Client: My target is a Streptomyces nucleic acid-binding protein: MATTYEFPSDLLAGQEELHQVRAELSALLKRLPWSVEPMDGFSDDTGWRKVERPASPGWTEDEQAEVEKLRRREHELAVFVSTHRFWAEVAAGDRVEARTRLKHAREGTAQQE

The starting binder is a nanobody: QLQLQESGPGLVKPSETLSLTCTVSGGSIEDALFDIGWIRQPPGKGLEWIGHIYVFGDPFYNPSLENRVTISVDTSKNQFSLKLSSVTAADTAVYYCARDFGLLAGFAAPSVKYRGQGTLVTVSS

How does it sit?

Consultant: All structures and binding changes here are computed predictions, not observations. Numbering runs sequentially along each chain, without an antibody scheme. The binder's CDR2 lies against target helices bearing Arg22, His75 and Lys103. Its CDR3 reaches target Trp59, and its framework meets target Met39, Phe42 and Trp48.

Client: Binder Phe60 rests against target Arg22, Leu25 and Ser26; binder Leu103 has no steady contact. Would Phe60 to Tyr with Leu103 to Val be a gain or a loss?

Consultant: A large predicted loss. No reliable pose emerges, so contacts cannot explain it.

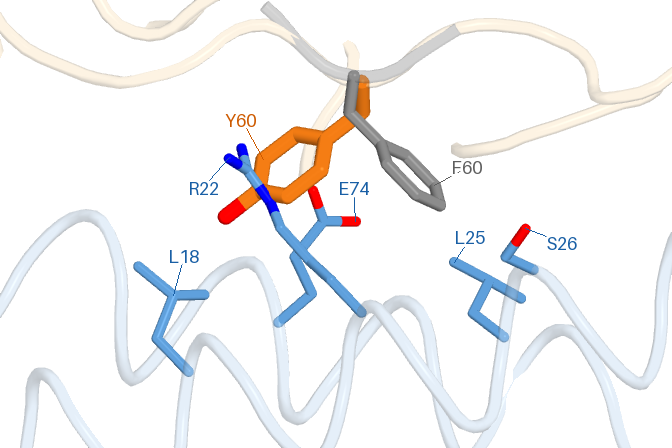
Phe60 to Tyr, overlaid on the parent's pose near target Arg22 and Leu25, with the old side chain gray, the new orange and target residues blue. These views use one predicted model apiece and draw its polar contacts as dashes; some don't hold up in repeat predictions, and the text doesn't count them.

Client: Binder Phe101 grazes target Arg71. How does Phe101 to Leu, alongside Phe60 to Tyr, alter recognition?

Consultant: Predicted recognition worsens sharply, again without a dependable pose. Both trials share Tyr60, suggesting its added hydroxyl fits poorly.

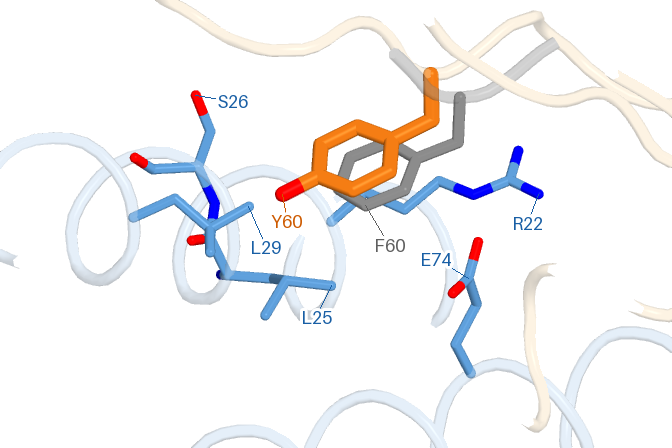
Phe60 to Tyr near target Arg22, Leu25 and Ser26.

Client: Binder Tyr54 hydrogen-bonds to target His75 and touches Ala78; binder Gly106 lacks steady contacts. Does Tyr54 to Arg with Gly106 to Ala gain or lose affinity?

Consultant: It loses much predicted affinity, and its placement is uncertain. Arginine may be unwelcome near target Arg22.

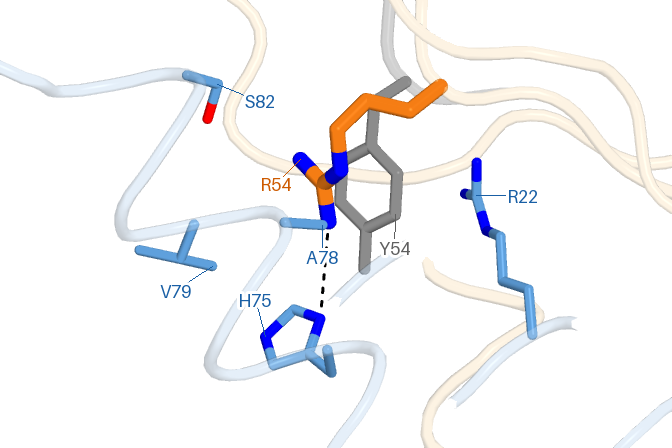
Tyr54 to Arg near target Arg22 and His75.

Client: Binder Phe107 nestles among target Leu29, Trp59, Val67 and Arg71. Would Phe107 to Glu with Gly106 to Phe help or hurt binding?

Consultant: It is predicted to hurt. Glu107 makes no lasting contact, while Phe106 takes over those partners, perhaps partly compensating by covering the largely hydrophobic patch.

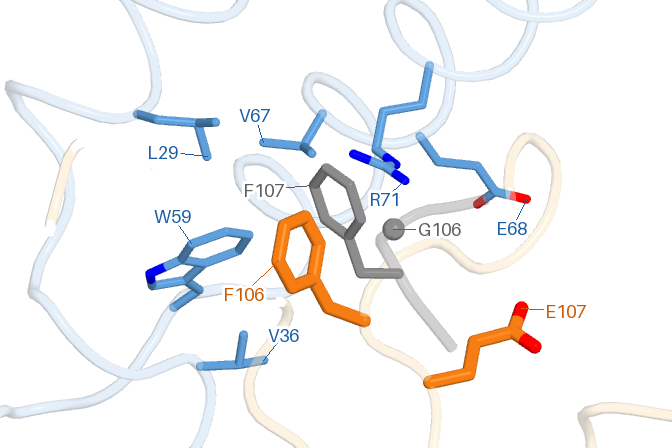
Phe107 to Glu and Gly106 to Phe near target Trp59, with the parent overlaid on the new pose.

Client: Binder Gly102 brushes target Arg71. How does Gly102 to Gln with Phe60 to Ala alter recognition?

Consultant: Modelled recognition worsens greatly, leaving no trustworthy pose. Alanine probably cannot replace the ring's packing against the helix.

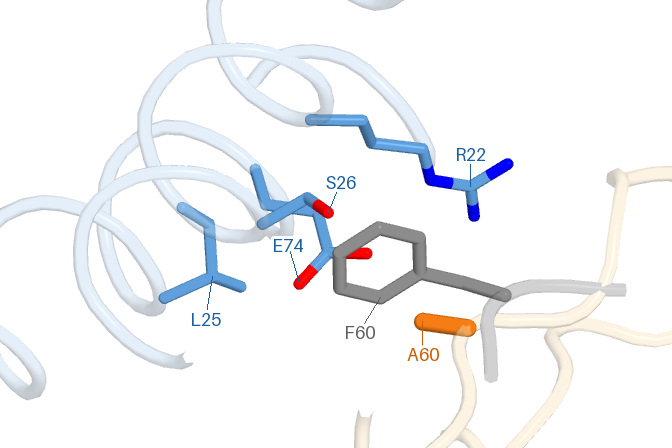
Phe60 to Ala near target Arg22 and Leu25.

Client: Back beside target His75, does Tyr54 to Ser with Leu103 to Asn gain or lose affinity?

Consultant: Predicted affinity falls steeply, with no settled pose. Losing the tyrosine ring is a plausible cause, though the mutations are not separated.

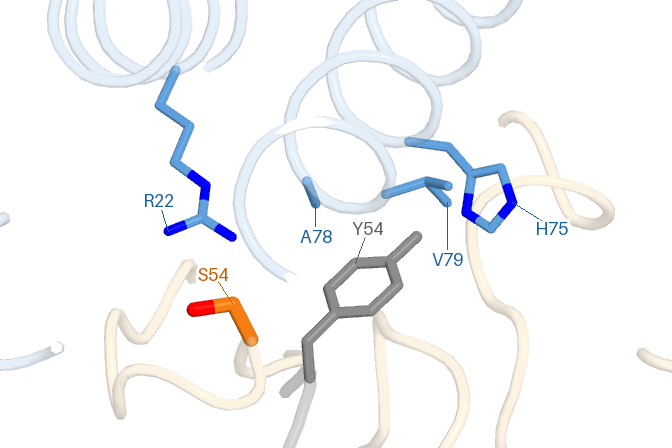
Tyr54 to Ser near target His75 and Ala78.

Client: Binder Leu104 has no steady partner, while Phe107 covers the target's Trp59 patch. Would Leu104 to Asn with Phe107 to Leu be a gain or a loss?

Consultant: A predicted loss. Leu107 keeps target Trp59, Val67 and Arg71 but loses Leu29, and CDR2 packing thins. Leucine may underfill the patch in this parent.

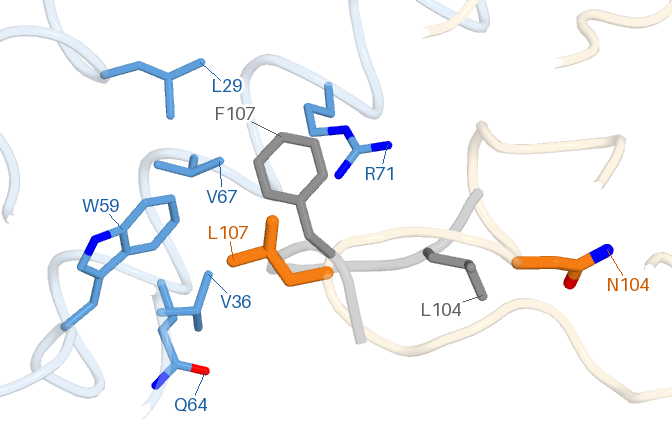
Phe107 to Leu and Leu104 to Asn near target Trp59 and Val67.

Client: Binder Asp58 forms a salt bridge with target Lys103 and a backbone hydrogen bond with Arg22. How does Asp58 to Trp with Gly106 to Phe alter recognition?

Consultant: Predicted recognition is far worse, with no reliable placement. Replacing the lysine's charge partner with a bulky ring may be responsible.

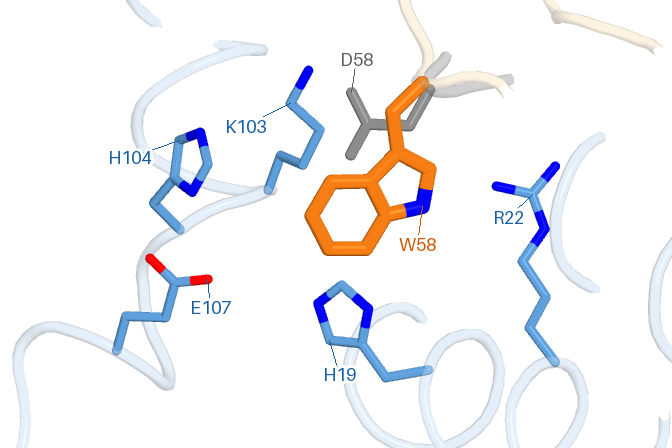
Asp58 to Trp near target Arg22 and Lys103.

Client: Binder Pro59 skims target Arg22. Does Pro59 to Tyr, with Phe107 to Tyr beside target Trp59, gain or lose affinity?

Consultant: It loses heavily in the prediction, and the pose is unresolved. Either lost proline rigidity or a hydroxyl in the hydrophobic patch could matter.

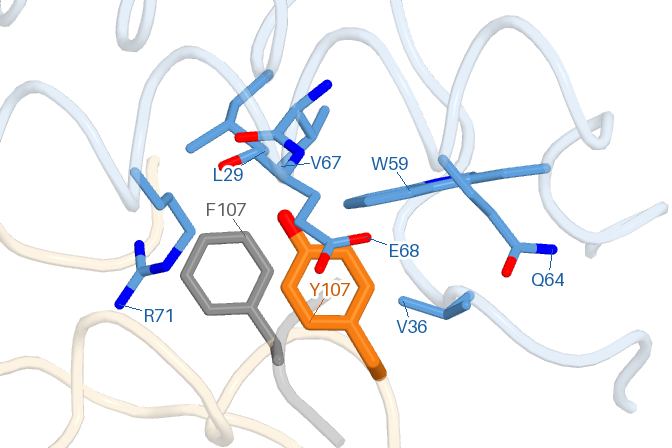
Phe107 to Tyr near target Trp59 and Val67.

Client: Binder Phe56 leans on target Arg99. Would Phe56 to Glu, with Asp58 to Tyr beside target Lys103, be a gain or a loss?

Consultant: A large predicted loss, without a convincing pose. Suspicion again falls on removing Asp58, though that mutation is not isolated.

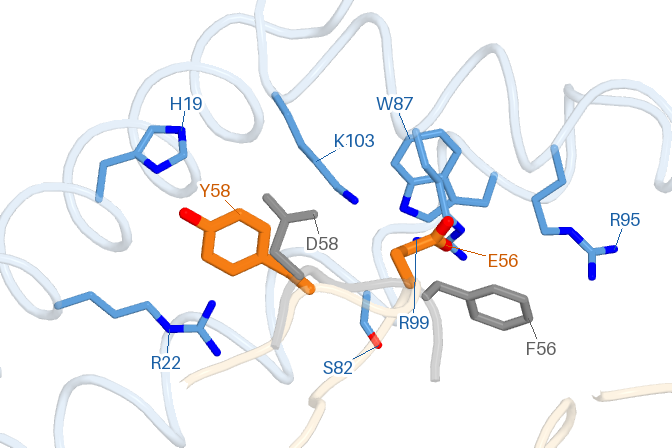
Phe56 to Glu and Asp58 to Tyr, overlaid on the parent's pose near target Arg99 and Lys103.

Client: Binder Gly102 grazes target Arg71; binder Val112 lacks steady contacts. How do Gly102 to Leu and Val112 to Leu alter recognition?

Consultant: Predicted recognition is essentially unchanged. Leu102 still only grazes Arg71 and Leu112 finds no partner, so both seem peripheral. The starting design remains the parent.

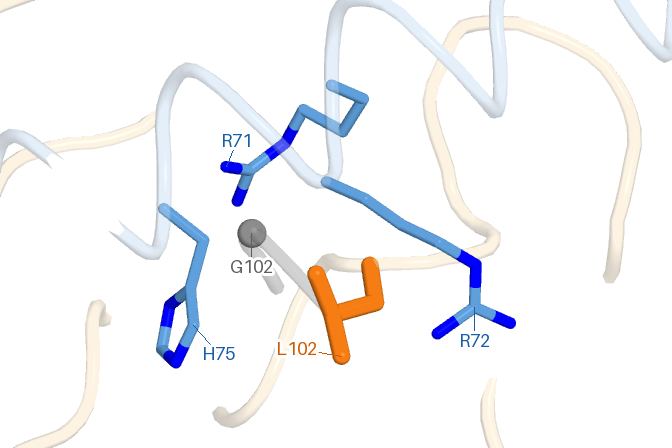
Gly102 to Leu near target Arg71.

Client: Binder Gly57 just reaches target Lys103, and Gly106 has no steady partner. Does Gly57 to Leu with Gly106 to Ile gain or lose affinity?

Consultant: It gains greatly in predicted affinity and becomes the parent. Leu57 settles against target Ala78, while Ile106 makes no lasting contact. Binder Phe107 adds target Val36, and binder Thr88 adds target Trp48 and Arg49. Covering the small, nonpolar alanine plausibly helps, but credit belongs to the pair.

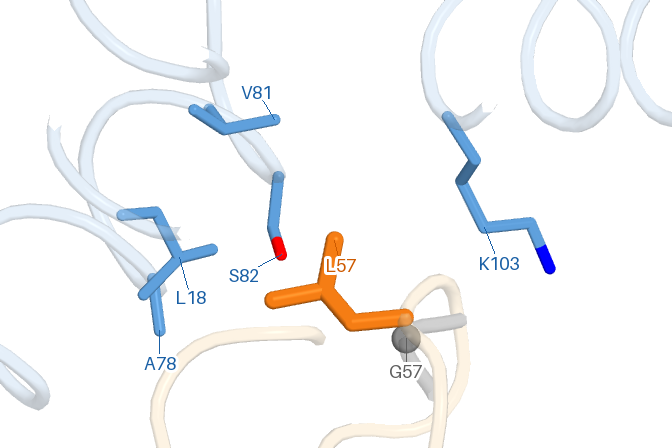
Gly57 to Leu near target Leu18 and Ala78.

Client: In this parent, Phe56 touches target Arg99 and Leu103 touches target Arg72. Would Phe56 to Gly with Leu103 to Lys be a gain or a loss?

Consultant: Neither, by prediction. Gly56 only brushes Arg99, and Lys103 skims target His75. New packing, including binder Leu57 on target Ser82 and binder Ile106 on target Arg71, may compensate.

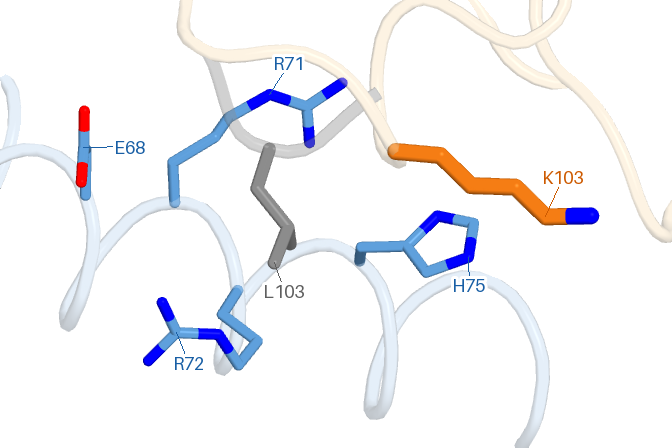
Leu103 to Lys near target Arg72 and His75.

Client: Binder Ile106 lacks a steady partner; Phe107 meets target Val36, Trp59 and Val67. How do Ile106 to Glu and Phe107 to Leu alter recognition?

Consultant: Modelled recognition is about the same, so the parent stays. Glu106 remains unengaged, and Leu107 keeps Val36 and Trp59, apparently enough hydrophobic contact here.

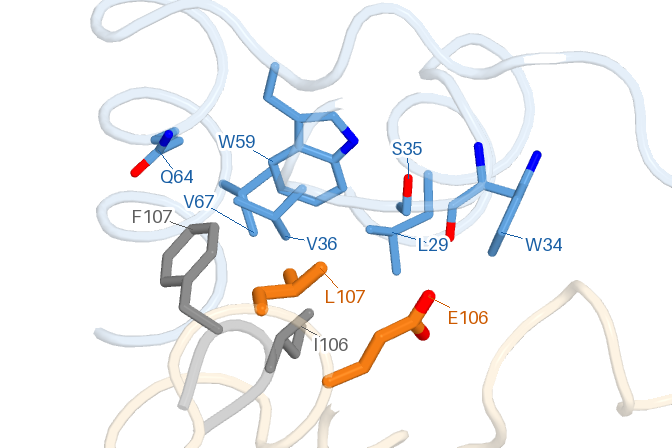
Phe107 to Leu and Ile106 to Glu near target Val36 and Trp59.

Client: Binder His52 touches target Arg71 and hydrogen-bonds to Glu74; binder Leu57 covers target Ala78. Does His52 to Glu with Leu57 to Phe gain or lose affinity?

Consultant: Predicted affinity drops sharply. Phe57 reaches target Leu18, Ala78 and Val81. Glu52 pairs with Arg71 but approaches Glu74, and binder Tyr54 loses its hydrogen bond to Arg71. Repulsion between the acids may outweigh the new salt bridge.

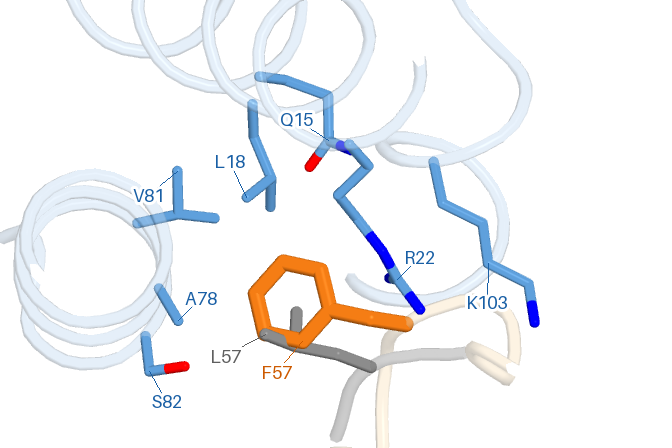
Leu57 to Phe near target Leu18, Ala78 and Val81.

Client: Binder Phe56 contacts target Arg99, and Phe60 lies along the target's Arg22 helix. Would Phe56 to Leu with Phe60 to Val help or hurt?

Consultant: It hurts predicted binding. Leu56 retains Arg99, but Val60 only skims its neighbours. Since position 56 tolerates glycine in another pairing, valine's short reach is the likelier cause.

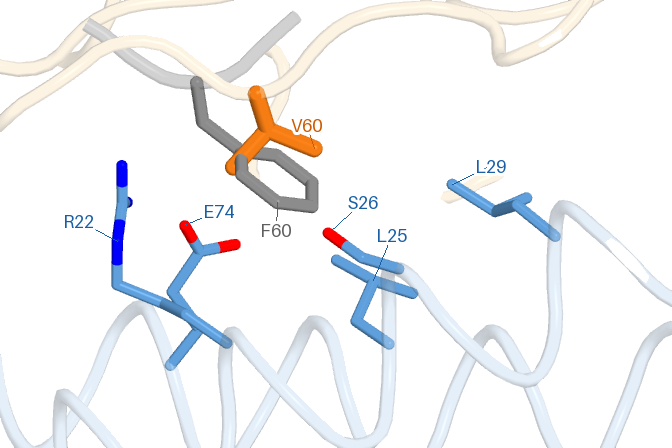
Phe60 to Val near target Arg22 and Leu25.

Client: Binder Leu104 now touches target Glu68, and Phe107 meets target Val36, Trp59 and Val67. How do Leu104 to Asn and Phe107 to Leu alter this parent's recognition?

Consultant: Predicted recognition improves, making this the parent. Asn104 has no steady contact, Leu107 keeps Trp59, and binder Ala90 trades target Val51 for Phe42. These contacts do not readily explain the gain. The same pair harms the starting design, so its effect appears to depend on Leu57, Ile106 or both.

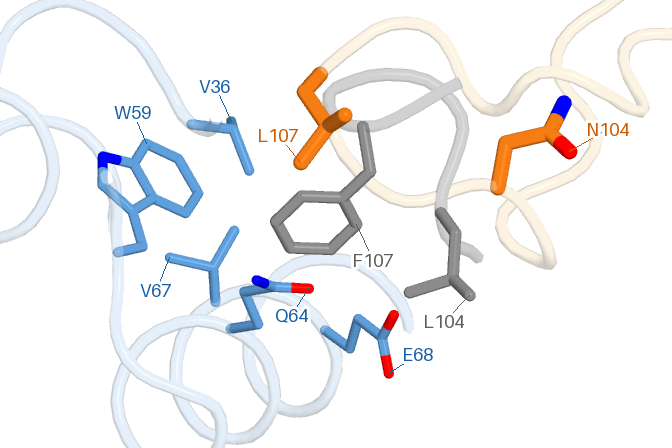
Phe107 to Leu and Leu104 to Asn near target Trp59 and Glu68.

Client: Binder Tyr54 hydrogen-bonds to target Arg71 and His75 and, like binder Leu57, touches target Ala78. Does Tyr54 to Phe with Leu57 to Val gain or lose affinity?

Consultant: It loses predicted affinity. Phe54 meets target Ala78, Val79 and Ser82 without those hydrogen bonds, and Val57 makes only glancing contacts. Both the missing hydroxyl and the shorter side chain could contribute.

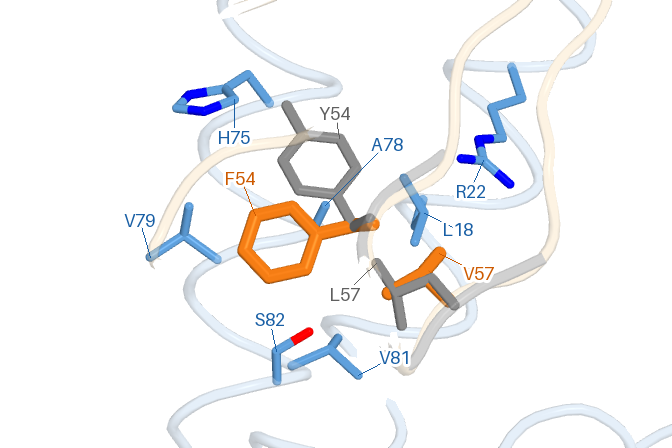
Tyr54 to Phe and Leu57 to Val near target His75 and Ala78.

Client: With the parent's Tyr54 on target His75 and Phe56 on target Arg99, would Tyr54 to Ser plus Phe56 to Asp be a gain or a loss?

Consultant: A large predicted loss. Ser54 hydrogen-bonds to target Arg22 and Glu74, and Asp56 forms a salt bridge with Arg22. However, binder Asp58 and Phe60 lose their holds on that arginine, and Leu57 leaves target Ala78. The new polar contacts seem to come at the expense of CDR2's fit.

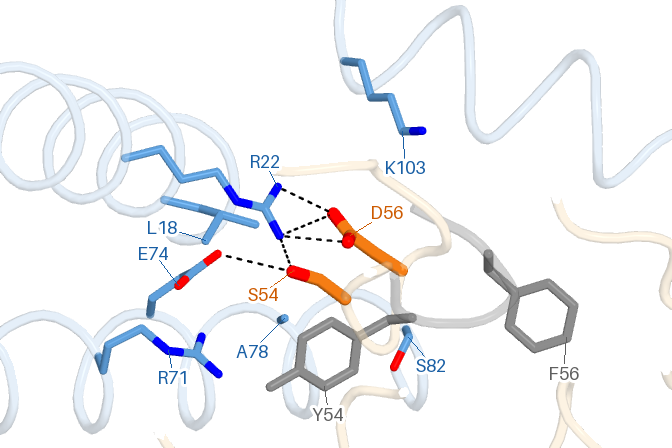
Tyr54 to Ser and Phe56 to Asp near target Arg22 and Glu74.

Client: Which design comes out best?

Consultant: The one carrying Gly57 to Leu, Leu104 to Asn, Gly106 to Ile and Phe107 to Leu. Its interface is confidently modelled, and its predicted binding is far better than the starting design's: QLQLQESGPGLVKPSETLSLTCTVSGGSIEDALFDIGWIRQPPGKGLEWIGHIYVFLDPFYNPSLENRVTISVDTSKNQFSLKLSSVTAADTAVYYCARDFGLNAILAAPSVKYRGQGTLVTVSS

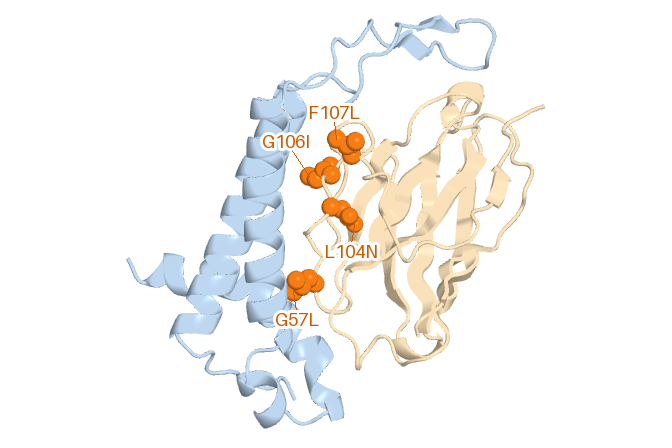
The final complex, with the target pale blue, the binder pale orange and mutated side chains as orange spheres.

Client: What does this target want from a binder?

Consultant: Paired mutations leave individual roles inferred, but the predictions favor a close-fitting CDR2: His52 bonding to target Glu74, Tyr54 supplying both ring and hydroxyl, Leu57 covering target Ala78, acidic Asp58 facing target Lys103, and Phe60 against the target's Arg22 helix. Position 56 seems more forgiving.

In CDR3, they favor hydrophobic cover. In the final model, Leu107 meets target Trp59, while Ile106 lies against target Leu25, Leu29, Val67 and Arg71. Binder Asp35 and Asp100 balance that arginine's charge.

They disfavor an acid at binder position 52 or 107, shrinking 54 or 60, arginine at 54, tyrosine at 60, and bulky aromatics at 58, even where a variant picks up a new salt bridge.